How can a small helical protein hold onto a surface where oily side chains, charged groups and exposed backbone lie side by side? Burying the oily parts is favorable, but polar groups stripped of water need new partners, and everything must fit without crowding. That is the problem posed by this site on a bacterial DUF4440 domain-containing protein. Every structure and binding outcome described here is computed rather than measured.

Target sequence: MGIEQVIDQYHSGLHAFAVGDPAPIKALYARSGDVLLANPFGGSSRGWDAVSQALDFASSKFRDGSPVRFEEVSRYVGADLVTLFEHEHWETKIGGRDERSPFDLRVTTTFRLEGDGWQLVSRHADPLTTPHPDGPIRPTG

Starting minibinder, 93 residues: SSEPARKMADLVSKLEALVAEARAVNERGEATPEALGAFYDQSMILLADYMGVAAEKNRLGVPDPEHDALAQRFEKRFAQMQEALAEIHAQSQ

Each step makes one mutation in the running best and is compared with it. Residues belong to the binder unless assigned to the target.

Step 1. Would you expect Leu85 to Lys, in helix 3, to destabilize the binder–target complex?

Result: Yes, the complex is predicted to be destabilized. A charged side chain replaces a hydrophobic one, but neither design can be placed reliably on the target, so contacts cannot explain the loss. The start remains the running best.

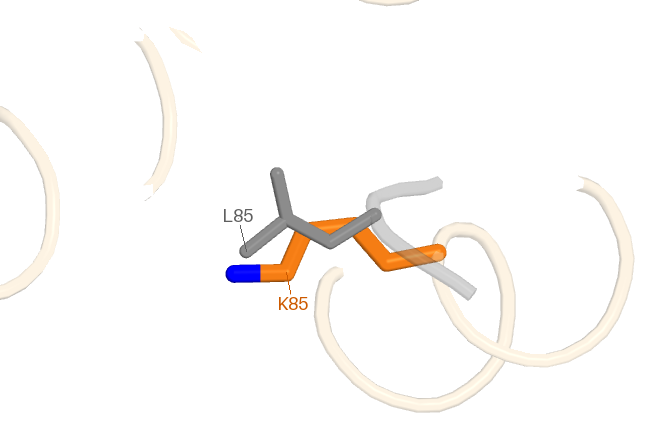
Leu85 to Lys, with the old binder laid onto the new pose, the old side chain gray and the new one orange; target residues, blue in close-ups, are too distant to appear. Only one of the repeated predictions is pictured each time, with dashes for its possible hydrogen bonds; some don't hold up in repeat predictions, and the text doesn't count them.

Step 2. Which direction does affinity for the target move with Ile45 to Leu, in helix 2?

Result: Nowhere much; predicted affinity stays about level. These hydrophobic side chains share a size and differ in where they branch. The binding arrangement is uncertain with either, and Ile45 stays.

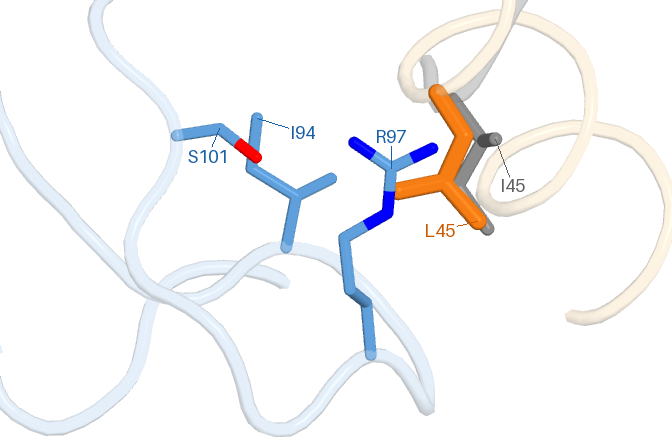
Ile45 to Leu, with target Ile94, Arg97 and Ser101.

Step 3. Weaker or stronger: the binder with Asp49 to Glu, in helix 2?

Result: Neither, by prediction. Glutamate keeps the negative charge and extends it by one carbon. Without a dependable model of either complex, no partner can be assigned to that charge. Asp49 is retained.

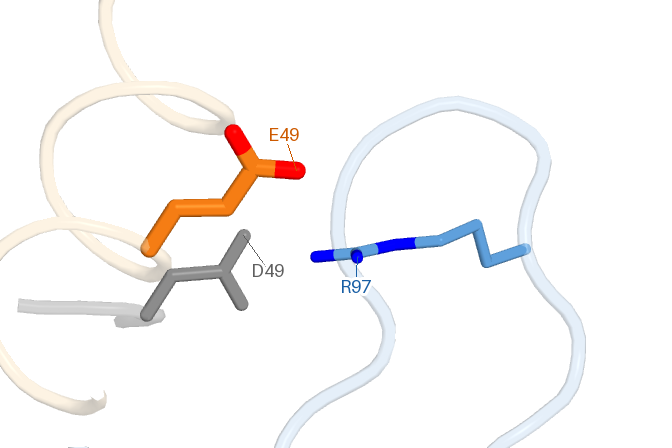
Asp49 to Glu, with target Arg97.

Step 4. Does the Ala54 to Asn variant, altered in helix 2, represent an improvement in binding?

Result: No; modeled binding is about the same. A methyl group gives way to a larger, polar side chain, and how the binder sits on the target remains unresolved. The mutation is dropped.

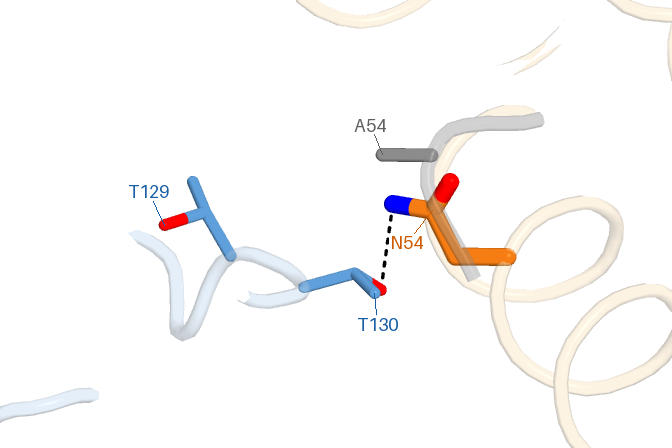
Ala54 to Asn, with target Thr129 and Thr130.

Step 5. Does Asp41 to Glu, in helix 2, reduce how well the binder holds onto the target?

Result: No, the predicted hold is essentially unaffected. The acidic side chain gains reach and flexibility, but neither version yields trustworthy contacts. Asp41 stays.

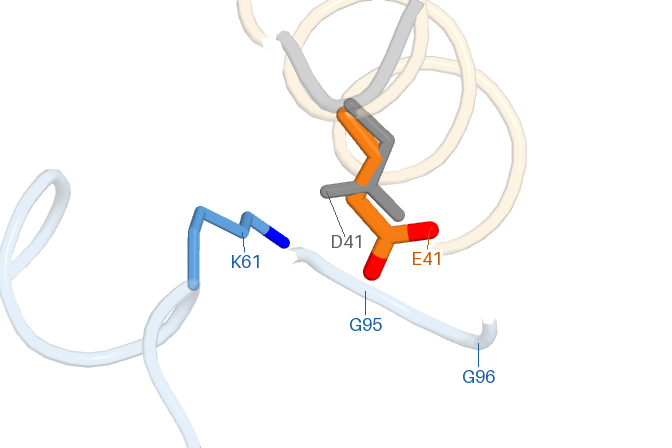
Asp41 to Glu, with target Lys61, Gly95 and Gly96.

Step 6. Does Gly37 to Arg, in helix 2, affect how the binder binds the target?

Result: It seems to: predicted binding weakens. A long, positively charged side chain appears where there was none. Its bulk or charge may be unwelcome, though both complexes are too uncertain to say. The start is still the running best.

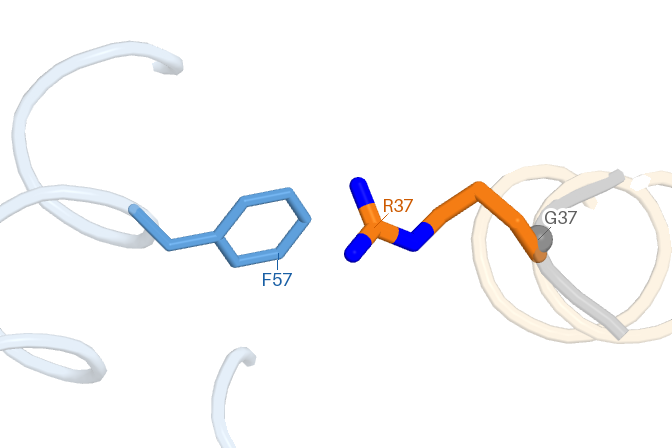
Gly37 to Arg, with the old binder laid onto the new pose and target Phe57 drawn.

Step 7. Would you expect Ala55 to Leu, in helix 2, to destabilize the complex?

Result: Yes, the computed complex is less stable. Leucine generally suits helices, so added bulk is a likelier cause than backbone strain, but there are no reliable contacts to test that idea. Ala55 is kept.

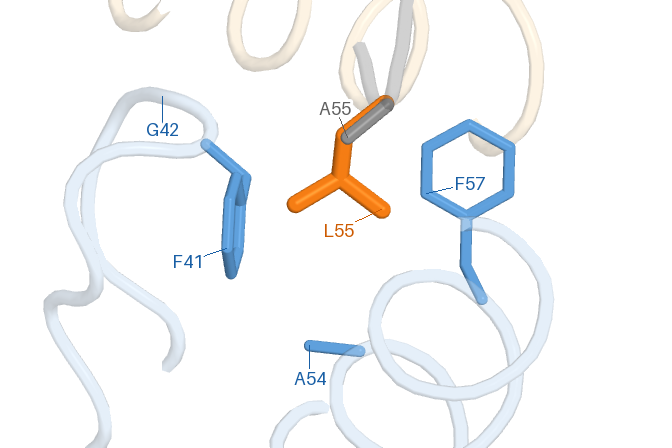
Ala55 to Leu, with the old binder laid onto the new pose and target Phe41, Gly42, Ala54 and Phe57 drawn.

Step 8. Which direction does affinity move with Gly37 to Ser, in helix 2?

Result: Sharply upward, by prediction. The binder now takes a well-defined position, in which Ser37 forms a hydrogen bond to target Lys61. A small hydroxyl-bearing side chain plausibly suits this spot, since it can accept a bond from lysine without arginine's bulk or positive charge. Replacing flexible glycine may also steady the helix. The Ser37 design becomes the running best.

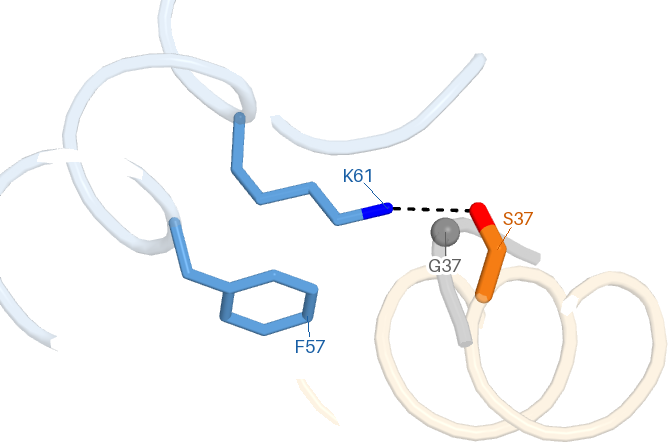
Gly37 to Ser, with target Phe57 and Lys61.

Step 9. Weaker or stronger: the binder with Ala55 to Pro, in helix 2?

Result: Weaker, as modeled. Ala55 only grazes target Thr129, and Pro55 only grazes target Thr130. Asp68 is no longer near the like-charged target Asp134, which ought to help, so contacts do not explain the decline. Proline can distort a helix, and since leucine also fares worse, the position may prefer a residue that is both small and helix-friendly. Ala55 stays.

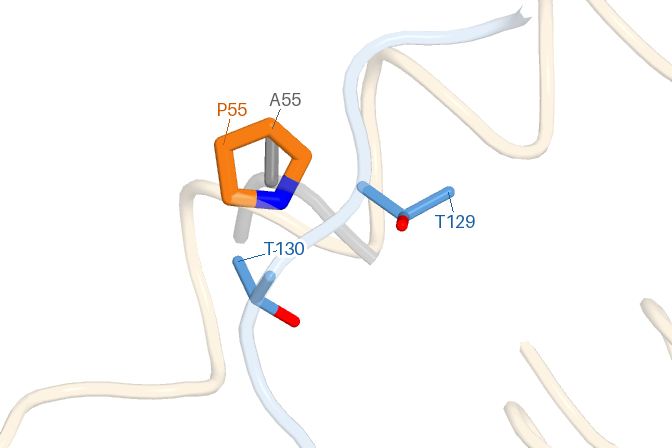
Ala55 to Pro, with target Thr129 and Thr130.

Step 10. Does the Tyr50 to Phe variant, altered in helix 2, represent an improvement in binding?

Result: No, a predicted regression. Removing the hydroxyl removes a hydrogen bond to target His132, and the ring rests against target Phe41 instead. Among other rearrangements, Met44 leaves target Phe41 and Lys61 for target Phe103. The new packing apparently fails to repay what is lost, and Tyr50 is retained.

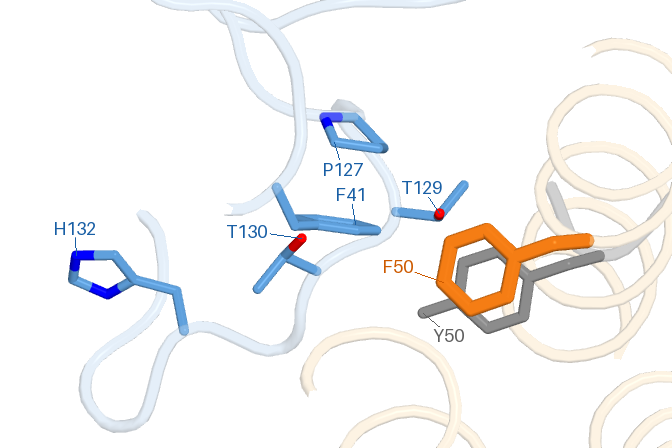
Tyr50 to Phe, with target Phe41, Pro127, Thr129, Thr130 and His132.

Step 11. Does Leu36 to Tyr, in helix 2, loosen the binder's hold on the target?

Result: No, the predicted hold becomes far firmer. Leu36 has no consistent partner, whereas Tyr36 lies against Phe57 on a target helix. The longer aromatic side chain probably reaches a ring that leucine cannot. Ser37 also settles against target Phe57, Ser43 meets target Phe41 and Glu75 meets target Thr129, while Asp41 leaves target Gly95. Tyr36 joins Ser37 in the running best.

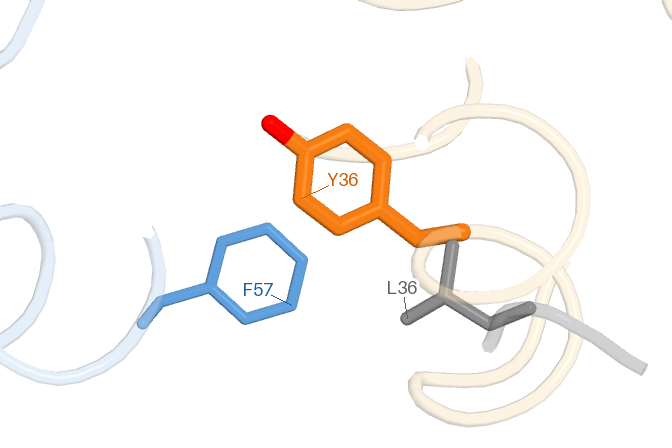
Leu36 to Tyr, with target Phe57.

Step 12. Does Ala71 to Phe, in helix 3, affect binding?

Result: It seems to: modeled binding weakens. Ala71 sits against target His132, while Phe71 meets Thr129, Thr130 and Pro131 of the same target loop. The binder shifts, gaining some contacts but losing others, including Tyr50's hydrogen bond to target His132 and Leu47's contact with target Phe103. The ring may be too large to fit without displacing the binder. Ala71 stays.

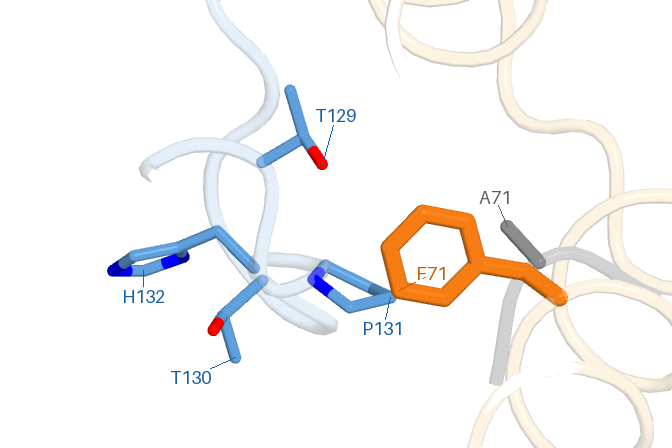
Ala71 to Phe, with target Thr129, Thr130, Pro131 and His132.

Step 13. Would you expect Ala54 to Leu, in helix 2, to destabilize the complex?

Result: Yes, destabilization is predicted. Alanine brushes target Thr130, and leucine merely brushes target Thr129 as well. Meanwhile Lys57 loses its salt bridge with target Asp134, Tyr50 its bond to target His132, and Ser43 its contact with target Phe41. Leucine seems to disturb its surroundings for little return. Size alone may not be the cause, since asparagine is neutral here, albeit in the starting design. Ala54 is kept.

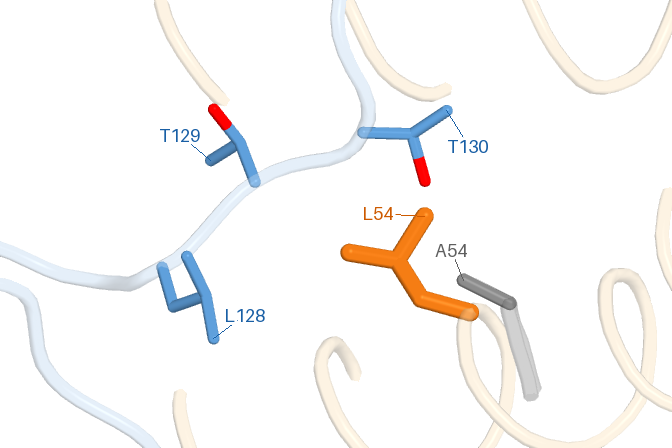
Ala54 to Leu, with target Leu128, Thr129 and Thr130.

Step 14. Which direction does affinity move with Ser37 to Tyr, in helix 2?

Result: Steeply downward, by prediction. Serine nestles against target Phe57 and bonds to target Lys61; with tyrosine, the binder can no longer be placed with confidence. Both carry a hydroxyl, but tyrosine holds it much farther from the backbone. Together with the arginine result, this suggests room for only a small side chain. Ser37 stays.

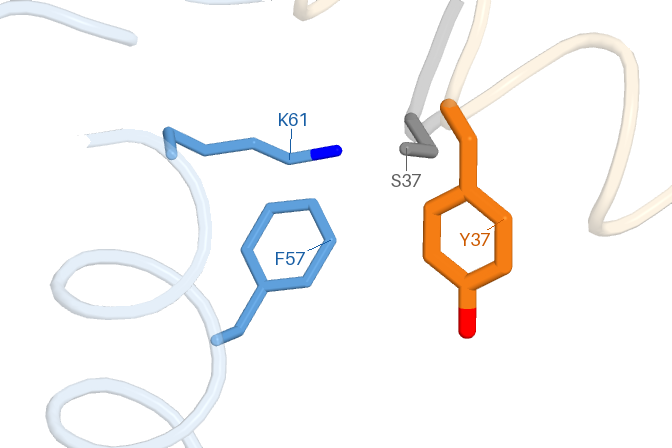
Ser37 to Tyr, with target Phe57 and Lys61.

Step 15. Weaker or stronger: the binder with Lys76 to Gln, in helix 3?

Result: Neither; computed binding hardly changes. Lys76 donates a hydrogen bond to the backbone of target Gly141, while glutamine finds no lasting partner. That glycine ends the target chain, and a bond to a presumably mobile terminus may be worth little. The running best keeps Lys76.

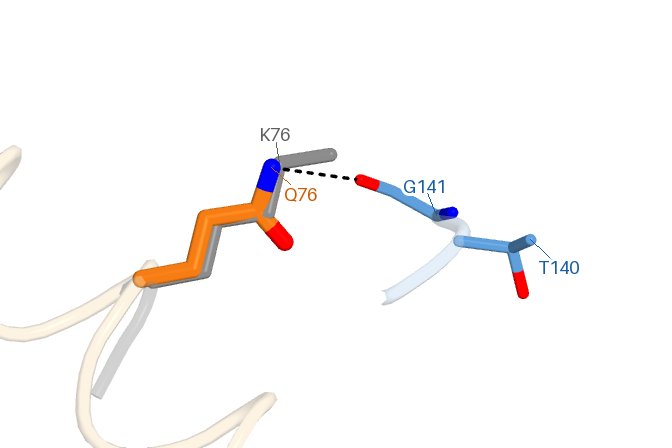
Lys76 to Gln, with target Thr140 and Gly141.

Step 16. Does the Leu47 to Phe variant, altered in helix 2, represent an improvement in binding?

Result: No, a large predicted regression. Both side chains touch target Phe41, Phe103 and Pro127, so their partners alone do not explain it. Elsewhere, Met44 gains contact with target Phe103, but Tyr50 loses its bond to target His132, and Asp64 and Pro65 part from target Asp134. The bigger, rigid ring may fit this hydrophobic patch poorly and pry other regions away. Leu47 is retained.

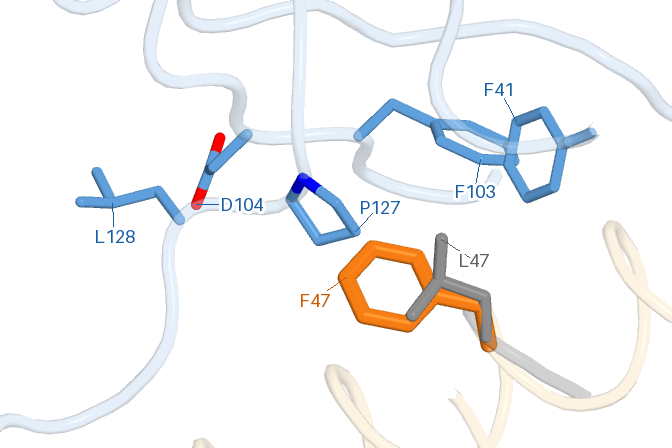
Leu47 to Phe, with target Phe41, Phe103, Asp104, Pro127 and Leu128.

Step 17. Does Asp68 to Leu, in helix 3, reduce how well the binder holds on?

Result: Yes, the modeled hold is reduced. Asp68 lies against target His132 and Asp134 and hydrogen-bonds to the latter's backbone, despite their shared negative charge. Leucine touches target Pro133 instead, removing the bond along with the repulsion. Tyr50 and Pro65 also lose their links to this target loop. The aspartate's interactions appear to outweigh its electrostatic cost, and it stays.

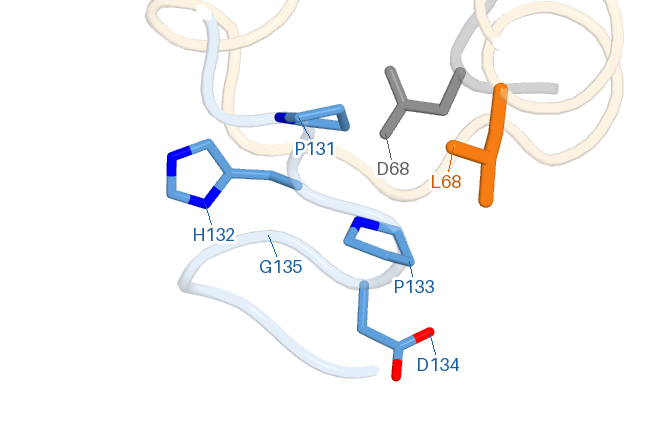
Asp68 to Leu, with target Pro131, His132, Pro133, Asp134 and Gly135.

Step 18. Does Ala48 to Val, in helix 2, affect binding?

Result: It seems to: predicted binding improves. Alanine only skims target Ile94, Ser101 and Pro102, whereas valine presses against target Phe41, Ile94 and Phe103. The binder shifts, bringing Asp41, Leu47 and Met51 to target Gly95, Pro40 and Leu105, respectively. Ser43 leaves target Phe41, Leu47 leaves target Phe103, and Tyr50 loses its bond to target His132. Better filling of a hydrophobic hollow plausibly outweighs those losses. Val48 is carried forward.

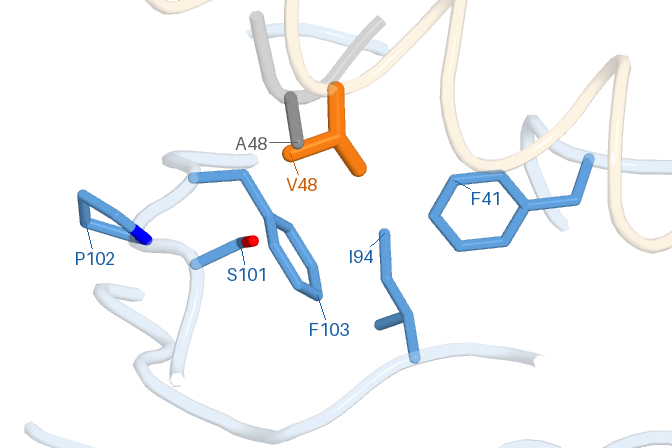
Ala48 to Val, with target Phe41, Ile94, Ser101, Pro102 and Phe103.

The overall best combines Leu36 to Tyr, Gly37 to Ser and Ala48 to Val. It is predicted to bind far better than the start, with a confidently modeled interface.

Final sequence: SSEPARKMADLVSKLEALVAEARAVNERGEATPEAYSAFYDQSMILLVDYMGVAAEKNRLGVPDPEHDALAQRFEKRFAQMQEALAEIHAQSQ

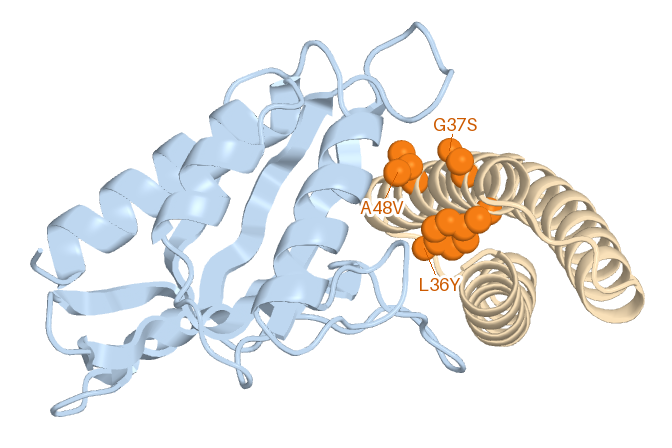
The whole final complex, with the target pale blue, the binder pale orange and side chains that differ from the start as orange spheres.

What does this target want from a binder? The predictions favor one helix, here helix 2, laying a hydrophobic stripe across the site. At one end, aromatic Tyr36 meets target Phe57, and small, polar Ser37 bonds to target Lys61. Tyr40, Met44, Leu47 and Val48 gather around target Phe41, with moderately sized aliphatic side chains preferred at 47 and 48 among those tried. Ile45 covers target Ile94, and Met51 reaches target Phe103, Leu105 and Pro127.

Polar partners line the stripe in the model. Asp41 and Asp49 form salt bridges with target Lys61 and Arg97, respectively, and Gln82 in helix 3 bonds to the backbone of target Pro40. No step tests removing these groups, or changing Tyr40, Met44 or Met51, so their value is inferred from the structure.

The predictions disfavor bulky residues at 37, phenylalanine at 47 or 71, leucine at 54, leucine or proline at 55, and lysine at 85. They also favor keeping the polar groups of Tyr50 and Asp68, at least before the shift that accompanies Val48. Several poorer variants lose the bond between Tyr50 and target His132, but so does the overall best, which suggests it can be traded for a snugger hydrophobic fit.